# Side-chain swaps in a minibinder against a tail assembly chaperone

The target is a tail assembly chaperone: MAAKNDDLRVGYDIVFADGATRKIKPLTIRQLRSFMKVMDKMQDLDTEDTTQSMSDEDIDNMVEAAAIALSKVDKELSEDSDALEDALDLRCFGALMAASMGNDPNLDQ

Starting binder and first parent sequence: MSIAKKILRLLERLEKVFTRMLRFFIRLFRRASPDDPEDIQYLEDLENNMKTYFADLYYEVKEEIEEEEKKKKKRRRRRRKKR

Here is the predicted structure of the unmutated complex.
Amino acid sequence: MAAKNDDLRVGYDIVFADGATRKIKPLTIRQLRSFMKVMDKMQDLDTEDTTQSMSDEDIDNMVEAAAIALSKVDKELSEDSDALEDALDLRCFGALMAASMGNDPNLDQ
Amino acid sequence: MSIAKKILRLLERLEKVFTRMLRFFIRLFRRASPDDPEDIQYLEDLENNMKTYFADLYYEVKEEIEEEEKKKKKRRRRRRKKR
């Protein structure tokens, strides 16, 4: 299909680890502001350091970023960090981040 | 600094932050997790896709800025020639 994201307001369907599918739209400016604050907490990550481990704080920041992205789509989930952690896996987290920026997380051609 | 140039810097920062986060996440999970290698490969492909996506946005905005600067320059030249 050639006309896959002509309308930036449509959003992208993402399947979460809890089995639910949620339509993720690009972040609003308010969400983006909050999102960037959380990302700034993670600016110390050294992507070249192969010995670096993920701290509990890093995980909390990633969950908070996901909560911001979900705050308009599934407010109840976004406010329950334990449920959110259970709904997140490696694949859906990456897809969520891409869709939040307006990029199509579906890489199939 | 103009607002348009601030947008270009924001796009650069977003690209860097997102791709660093994905790369870091991929490295940690590749080492610590018996997760499906296909999911790790998906995230590696997504990182590359996000880099391309941000680059395309950057140049789109840059072209818009350059077009606006041409129009601004044209209007200034018309004012100077009118006396």

Every structure and binding outcome here comes from prediction, not from measurement.

## R13→K + Y53→F

True or false: the binder swaps R13→K + Y53→F change predicted binding very little?

Prediction: False; binding deteriorates, and the parent sequence stays. Binder R13 forms a salt bridge with target D40, while binder Y53 hydrogen-bonds to the backbone of target M101 and G102. Phenylalanine lacks tyrosine's hydroxyl, which may matter, but the variant cannot be placed reliably and neither swap is isolated.

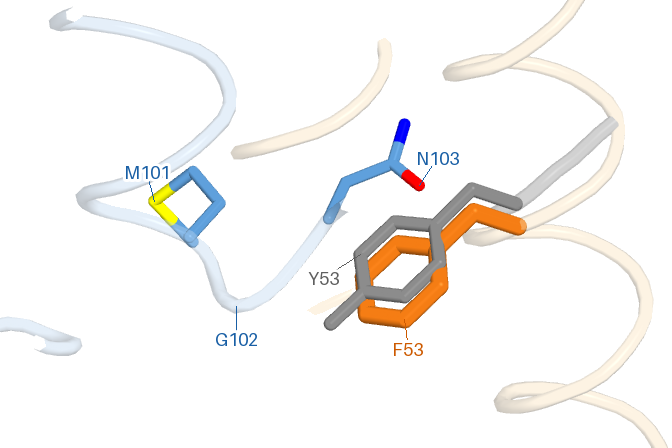
Y53→F beside target M101, G102 and N103, with the old side chain gray, the new one orange and target residues blue. These views use one predicted model apiece and draw its polar contacts as dashes; the text follows the consensus of the predictions, so the two can differ.

## R20→K + R31→K

Does R20→K + R31→K cost any predicted binding?

Prediction: No cost; binding holds, and the parent sequence stays. The arginines' hydrogen bonds to the backbone of target Q43 and T50 disappear, and the lysines make little contact, so those bonds appear dispensable.

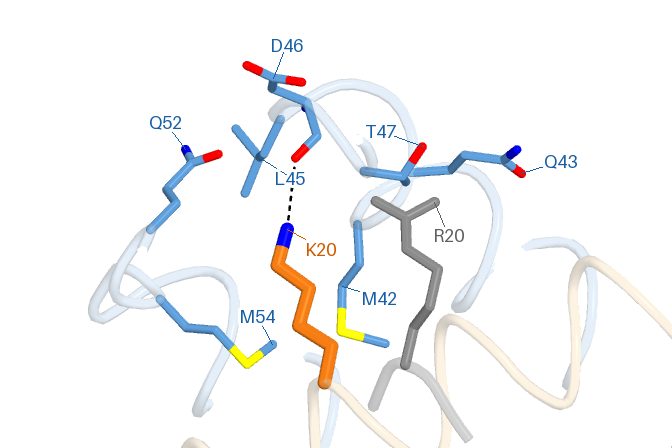
R20→K near target Q43, L45, D46 and T47.

## F25→W + D39→W

Does F25→W + D39→W retain, exceed or fall short of the parent sequence's predicted binding?

Prediction: It falls far short and is discarded. Binder F25 lies against target M54, M62, L90 and F93, and binder D39 pairs with the opposite charge of target R91. Either bulky tryptophan could disturb the fit, but no dependable structure shows how.

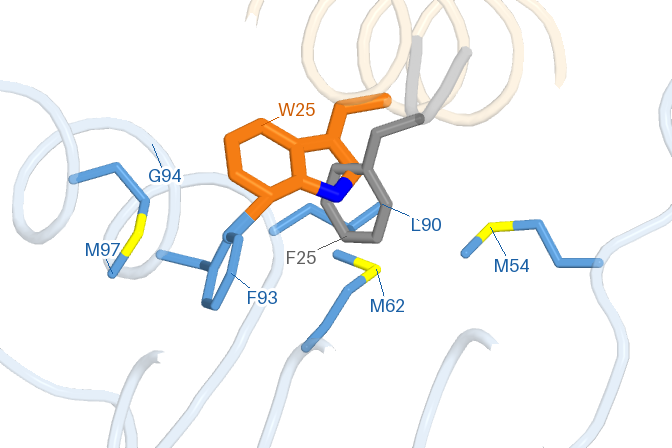
F25→W among target M54, M62, L90 and F93.

## V17→S + F25→W

True or false: V17→S + F25→W changes predicted binding very little?

Prediction: True, and the parent sequence stays. Binder S17 touches target M39 as valine does, and W25 keeps target M62, L90 and F93 while losing M54. Tryptophan is tolerated here, which casts suspicion on D39→W in the previous variant.

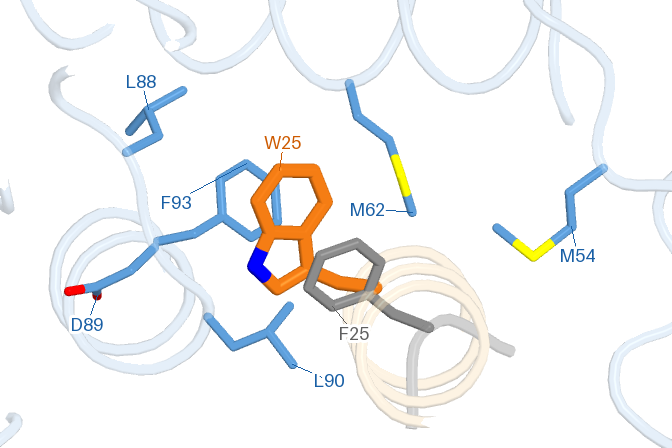
F25→W near target M62, L90 and F93.

## F25→M + D39→T

Does F25→M + D39→T cost any predicted binding?

Prediction: No, it gains binding and becomes the parent sequence. Binder M25 keeps target M62, L90 and F93 but releases M54, and binder T39 touches target R91 without the salt bridge. Flexible methionine may settle more easily into this hydrophobic patch, but the contacts do not explain the gain, and neither swap can be credited alone.

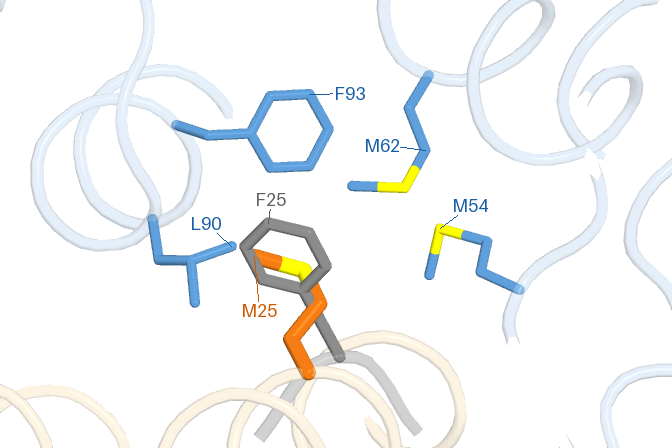
F25→M among target M54, M62, L90 and F93.

## R20→K + F24→A

Does R20→K + F24→A retain, exceed or fall short of the parent sequence's predicted binding?

Prediction: It retains it, but is not adopted. Binder K20 touches target T47 as arginine does. Binder A24 keeps target L45 but no longer reaches Q52 or M54, suggesting that the ring is not essential.

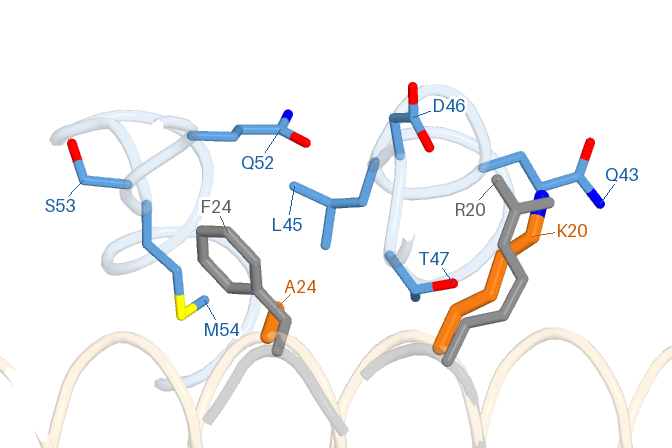
R20→K + F24→A near target L45, T47, Q52 and M54.

## Y53→H

True or false: Y53→H changes predicted binding very little?

Prediction: False; binding weakens, and tyrosine stays. Binder Y53, on the second helix, packs along target M101, G102 and N103 and hydrogen-bonds to the backbone there. Histidine keeps only the packing against target N103, probably because its reach is shorter.

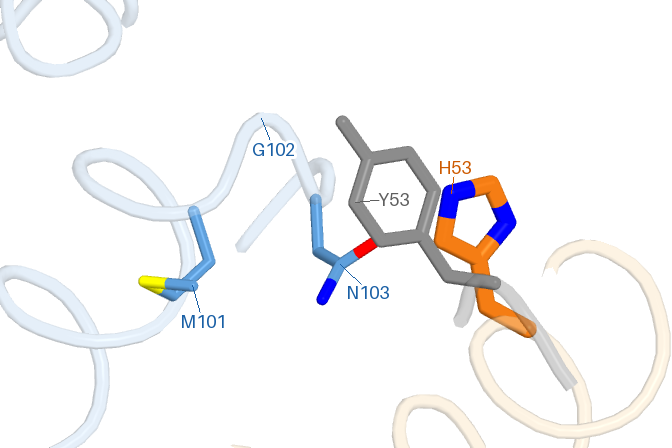
Y53→H beside target M101, G102 and N103.

## Y42→Q

Does Y42→Q cost any predicted binding?

Prediction: Yes, a great deal, so tyrosine stays. Binder Y42 rests against target R91 and L107 and hydrogen-bonds to the backbone of target P105. The variant yields no trustworthy complex; glutamine presumably cannot replace a broad ring tipped with a hydroxyl.

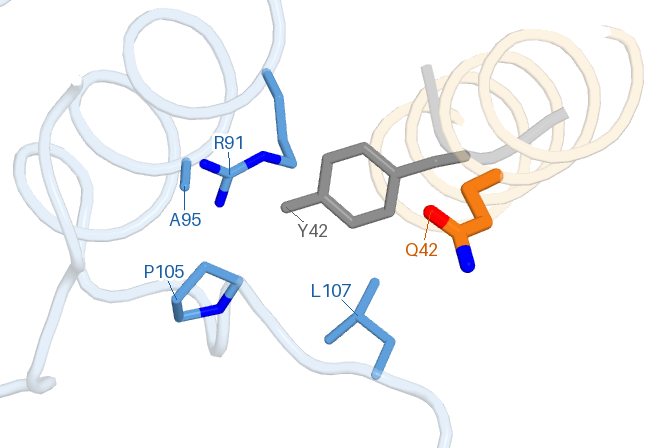
Y42→Q near target R91, P105 and L107.

## M25→E + E38→I

Does M25→E + E38→I retain, exceed or fall short of the parent sequence's predicted binding?

Prediction: It falls short and is dropped. Binder E25 still meets target M62, L90 and F93, while position 38 loses a glancing contact with target R91. A charge among hydrophobic neighbors is the likelier cause, although the swaps are not separated.

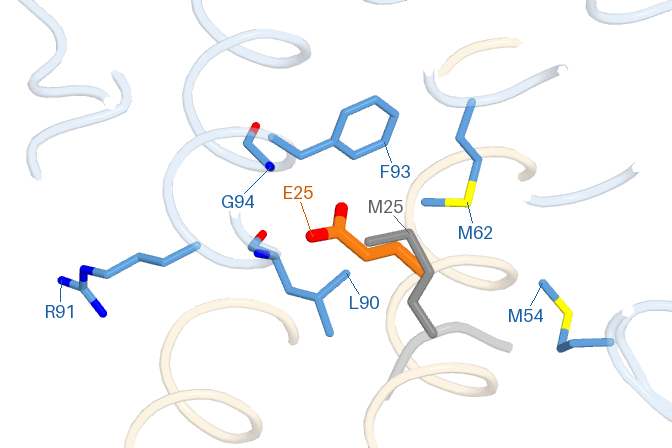
M25→E among target M62, L90 and F93.

## R13→L

True or false: R13→L changes predicted binding very little?

Prediction: False; binding deteriorates sharply, and arginine stays. Binder R13, on the first helix, lies against target M36 and forms a salt bridge with target D40. Leucine cannot supply that charge, a plausible reason why the variant finds no convincing placement.

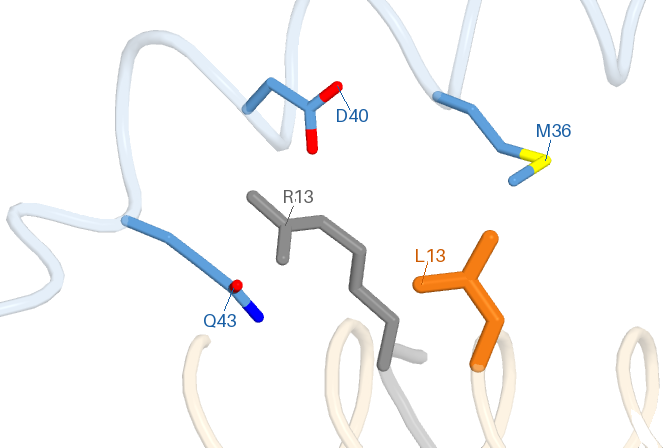
R13→L near target M36, D40 and Q43.

## M25→W

Does M25→W cost any predicted binding?

Prediction: Yes, binding weakens, and methionine stays. Tryptophan keeps target M62, L90 and F93 and adds M54, so the contacts alone do not explain the loss. A large, rigid ring may fit less comfortably than methionine, even though it earlier stands in for phenylalanine.

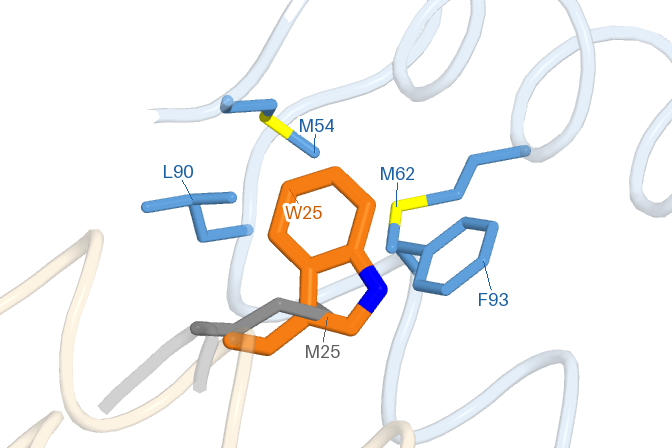
M25→W among target M54, M62, L90 and F93.

## F18→V

Does F18→V retain, exceed or fall short of the parent sequence's predicted binding?

Prediction: It exceeds it, and V18 joins M25 and T39 in the parent sequence. On the binder's first helix, F18 touches target M97, whereas valine touches target M101. A compact hydrophobic side chain may sit more easily against this methionine-rich surface.

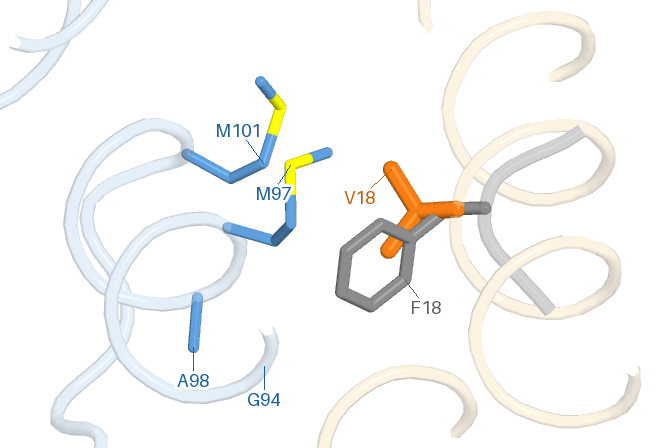
F18→V beside target M97, A98 and M101.

## R27→K + Y53→H

True or false: R27→K + Y53→H changes predicted binding very little?

Prediction: False; binding deteriorates, and both swaps are dropped. Binder R27 only grazes the target, whereas K27 hydrogen-bonds to the backbone of target D46 and D49. Binder H53 keeps the backbone bond to target M101 but loses packing against M101 and G102, which may outweigh the new bonds.

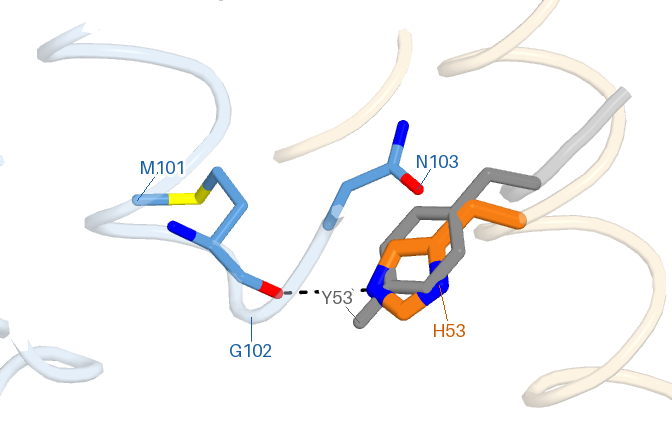
Y53→H near target M101, G102 and N103.

## Y53→H alongside V18

Does Y53→H alone cost any predicted binding now that the parent sequence carries V18?

Prediction: Yes, binding weakens, and tyrosine stays. Histidine again bonds to the backbone of target M101 and touches N103, without tyrosine's packing against M101 and G102. That hydrogen bond is apparently not enough.

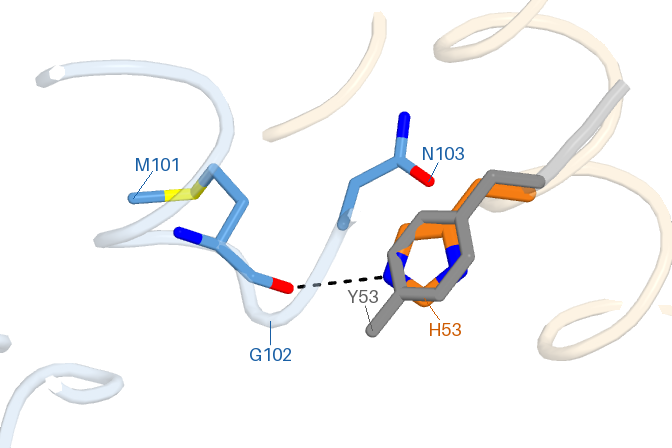
Y53→H with target M101, G102 and N103.

## L43→N + D45→S

Does L43→N + D45→S retain, exceed or fall short of the parent sequence's predicted binding?

Prediction: It falls far short and is discarded. Binder L43 only brushes target L90 and G94, and binder D45 skims target L107. These light contacts do not explain the loss, and the variant has no reliable bound structure. The swaps may destabilize the second helix or its packing within the binder.

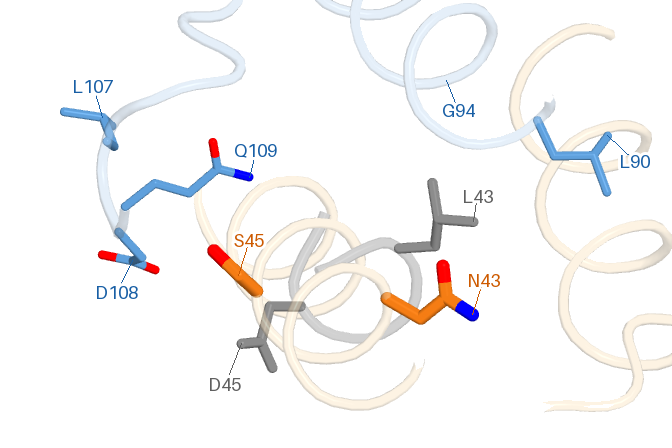
L43→N + D45→S near target L90, G94 and L107.

## F24→Q + L46→F

True or false: F24→Q + L46→F changes predicted binding very little?

Prediction: False; binding drops steeply, and the parent sequence stays. Binder F24 touches target M54, and binder L46 nestles against target G94, A98 and L107. No credible complex emerges, but the earlier tolerance of alanine at position 24 points toward L46→F.

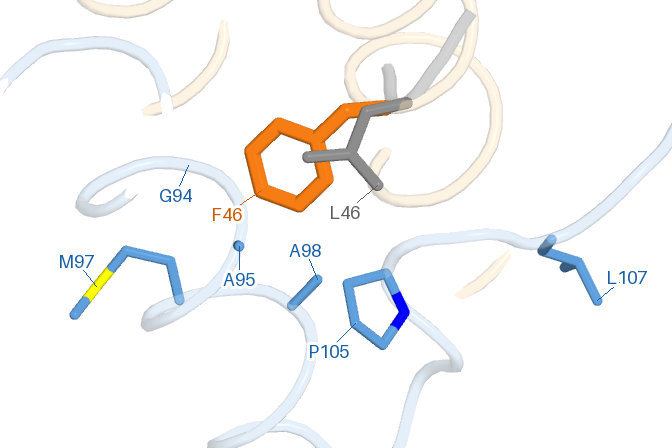
L46→F beside target G94, A98 and L107.

## R20→A + L46→F

Does R20→A + L46→F cost any predicted binding?

Prediction: Yes, a great deal, and neither swap is kept. Binder R20 only grazes target L45 and D46, yet this variant also cannot be placed reliably. The shared L46→F is the likely cause, though it is not isolated: a ring may crowd the target helix at G94 and A98.

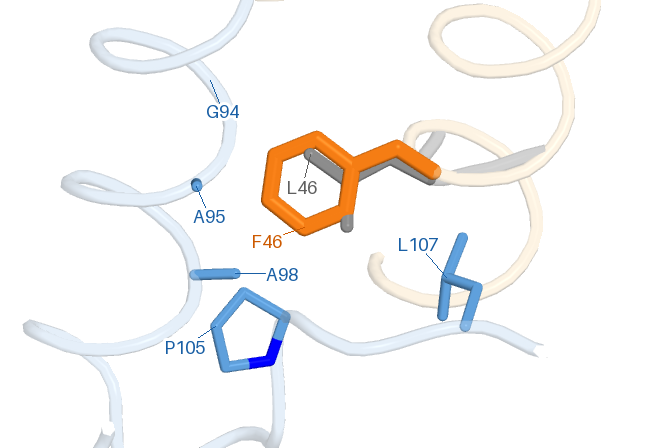
L46→F, laid onto the earlier design's pose, near target G94, A98 and L107.

## V17→Q

Does V17→Q retain, exceed or fall short of the parent sequence's predicted binding?

Prediction: It retains it, and valine stays. Glutamine keeps valine's contact with target M39, adds M36 and hydrogen-bonds to target D40. The cost of stripping water from its amide may offset these additions.

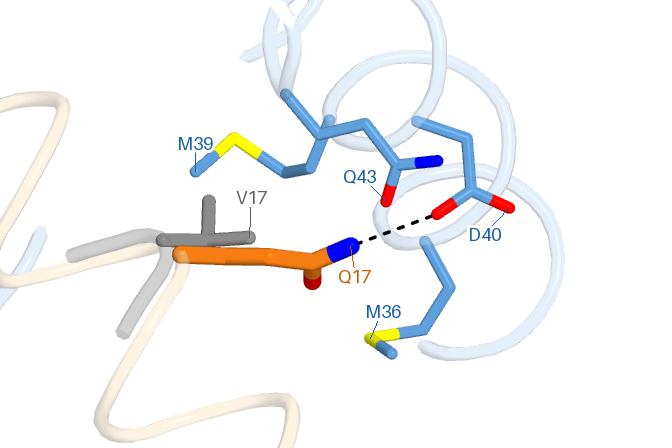
V17→Q near target M36, M39 and D40.

## M25→L + F29→Q

True or false: M25→L + F29→Q changes predicted binding very little?

Prediction: False; binding improves greatly, and the variant becomes the parent sequence. Binder L25 keeps target F93 but leaves M62 and L90, while Q29 touches target L90 as phenylalanine does. Elsewhere, binder V17 gains target M36, binder L22 gains target M97, and binder R27 bonds to the backbone of target L45. The first helix may seat better overall, though neither swap can claim the gain alone.

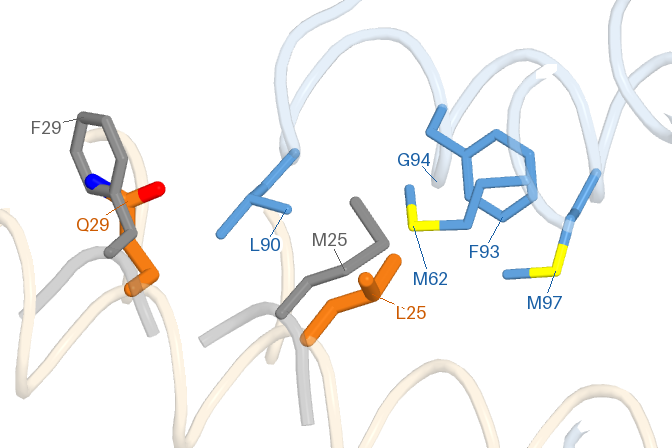
M25→L + F29→Q near target M62, L90 and F93.

## The resulting design

The best design carries F18→V + F25→L + F29→Q + D39→T and is predicted to bind far better than the start: MSIAKKILRLLERLEKVVTRMLRFLIRLQRRASPDDPETIQYLEDLENNMKTYFADLYYEVKEEIEEEEKKKKKRRRRRRKKR

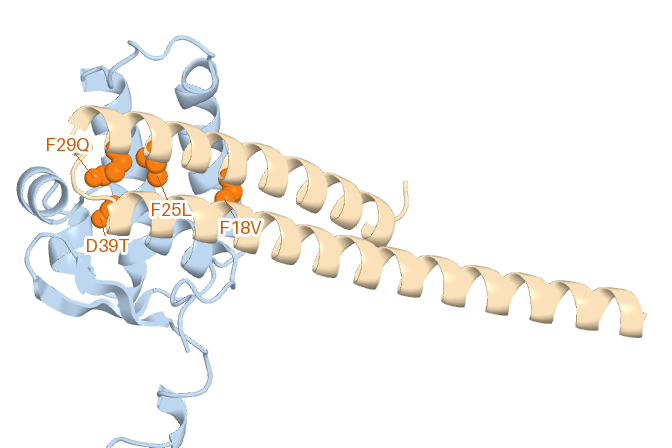
The whole final complex, with the target pale blue, the binder pale orange and side chains that differ from the start as orange spheres.

## What this target wants from a binder

The predictions favor two helices presenting a hydrophobic face to the target's methionine-rich surface. On the first helix, they favor arginine at 13 opposite target D40, compact valine at 18, and leucine at 25 together with glutamine at 29. Binder L14 and M21 also pack extensively, although no swap tests them.

On the second helix, the predictions favor tyrosines at 42 and 53, each combining ring packing with hydrogen bonding to the target backbone. They also favor keeping leucine at 46 and the L43 and D45 pair. Threonine serves at 39 without a salt bridge, and positions 17, 20, 24 and 31 on the first helix tolerate some change.

The predictions argue against replacing binder R13, Y42 or Y53, and against tryptophan in place of methionine at 25. Paired swaps add less certain warnings against glutamate at 25, tryptophan at 39 and phenylalanine at 46. Overall, they favor side chains that fit their site over those that simply touch more of the target.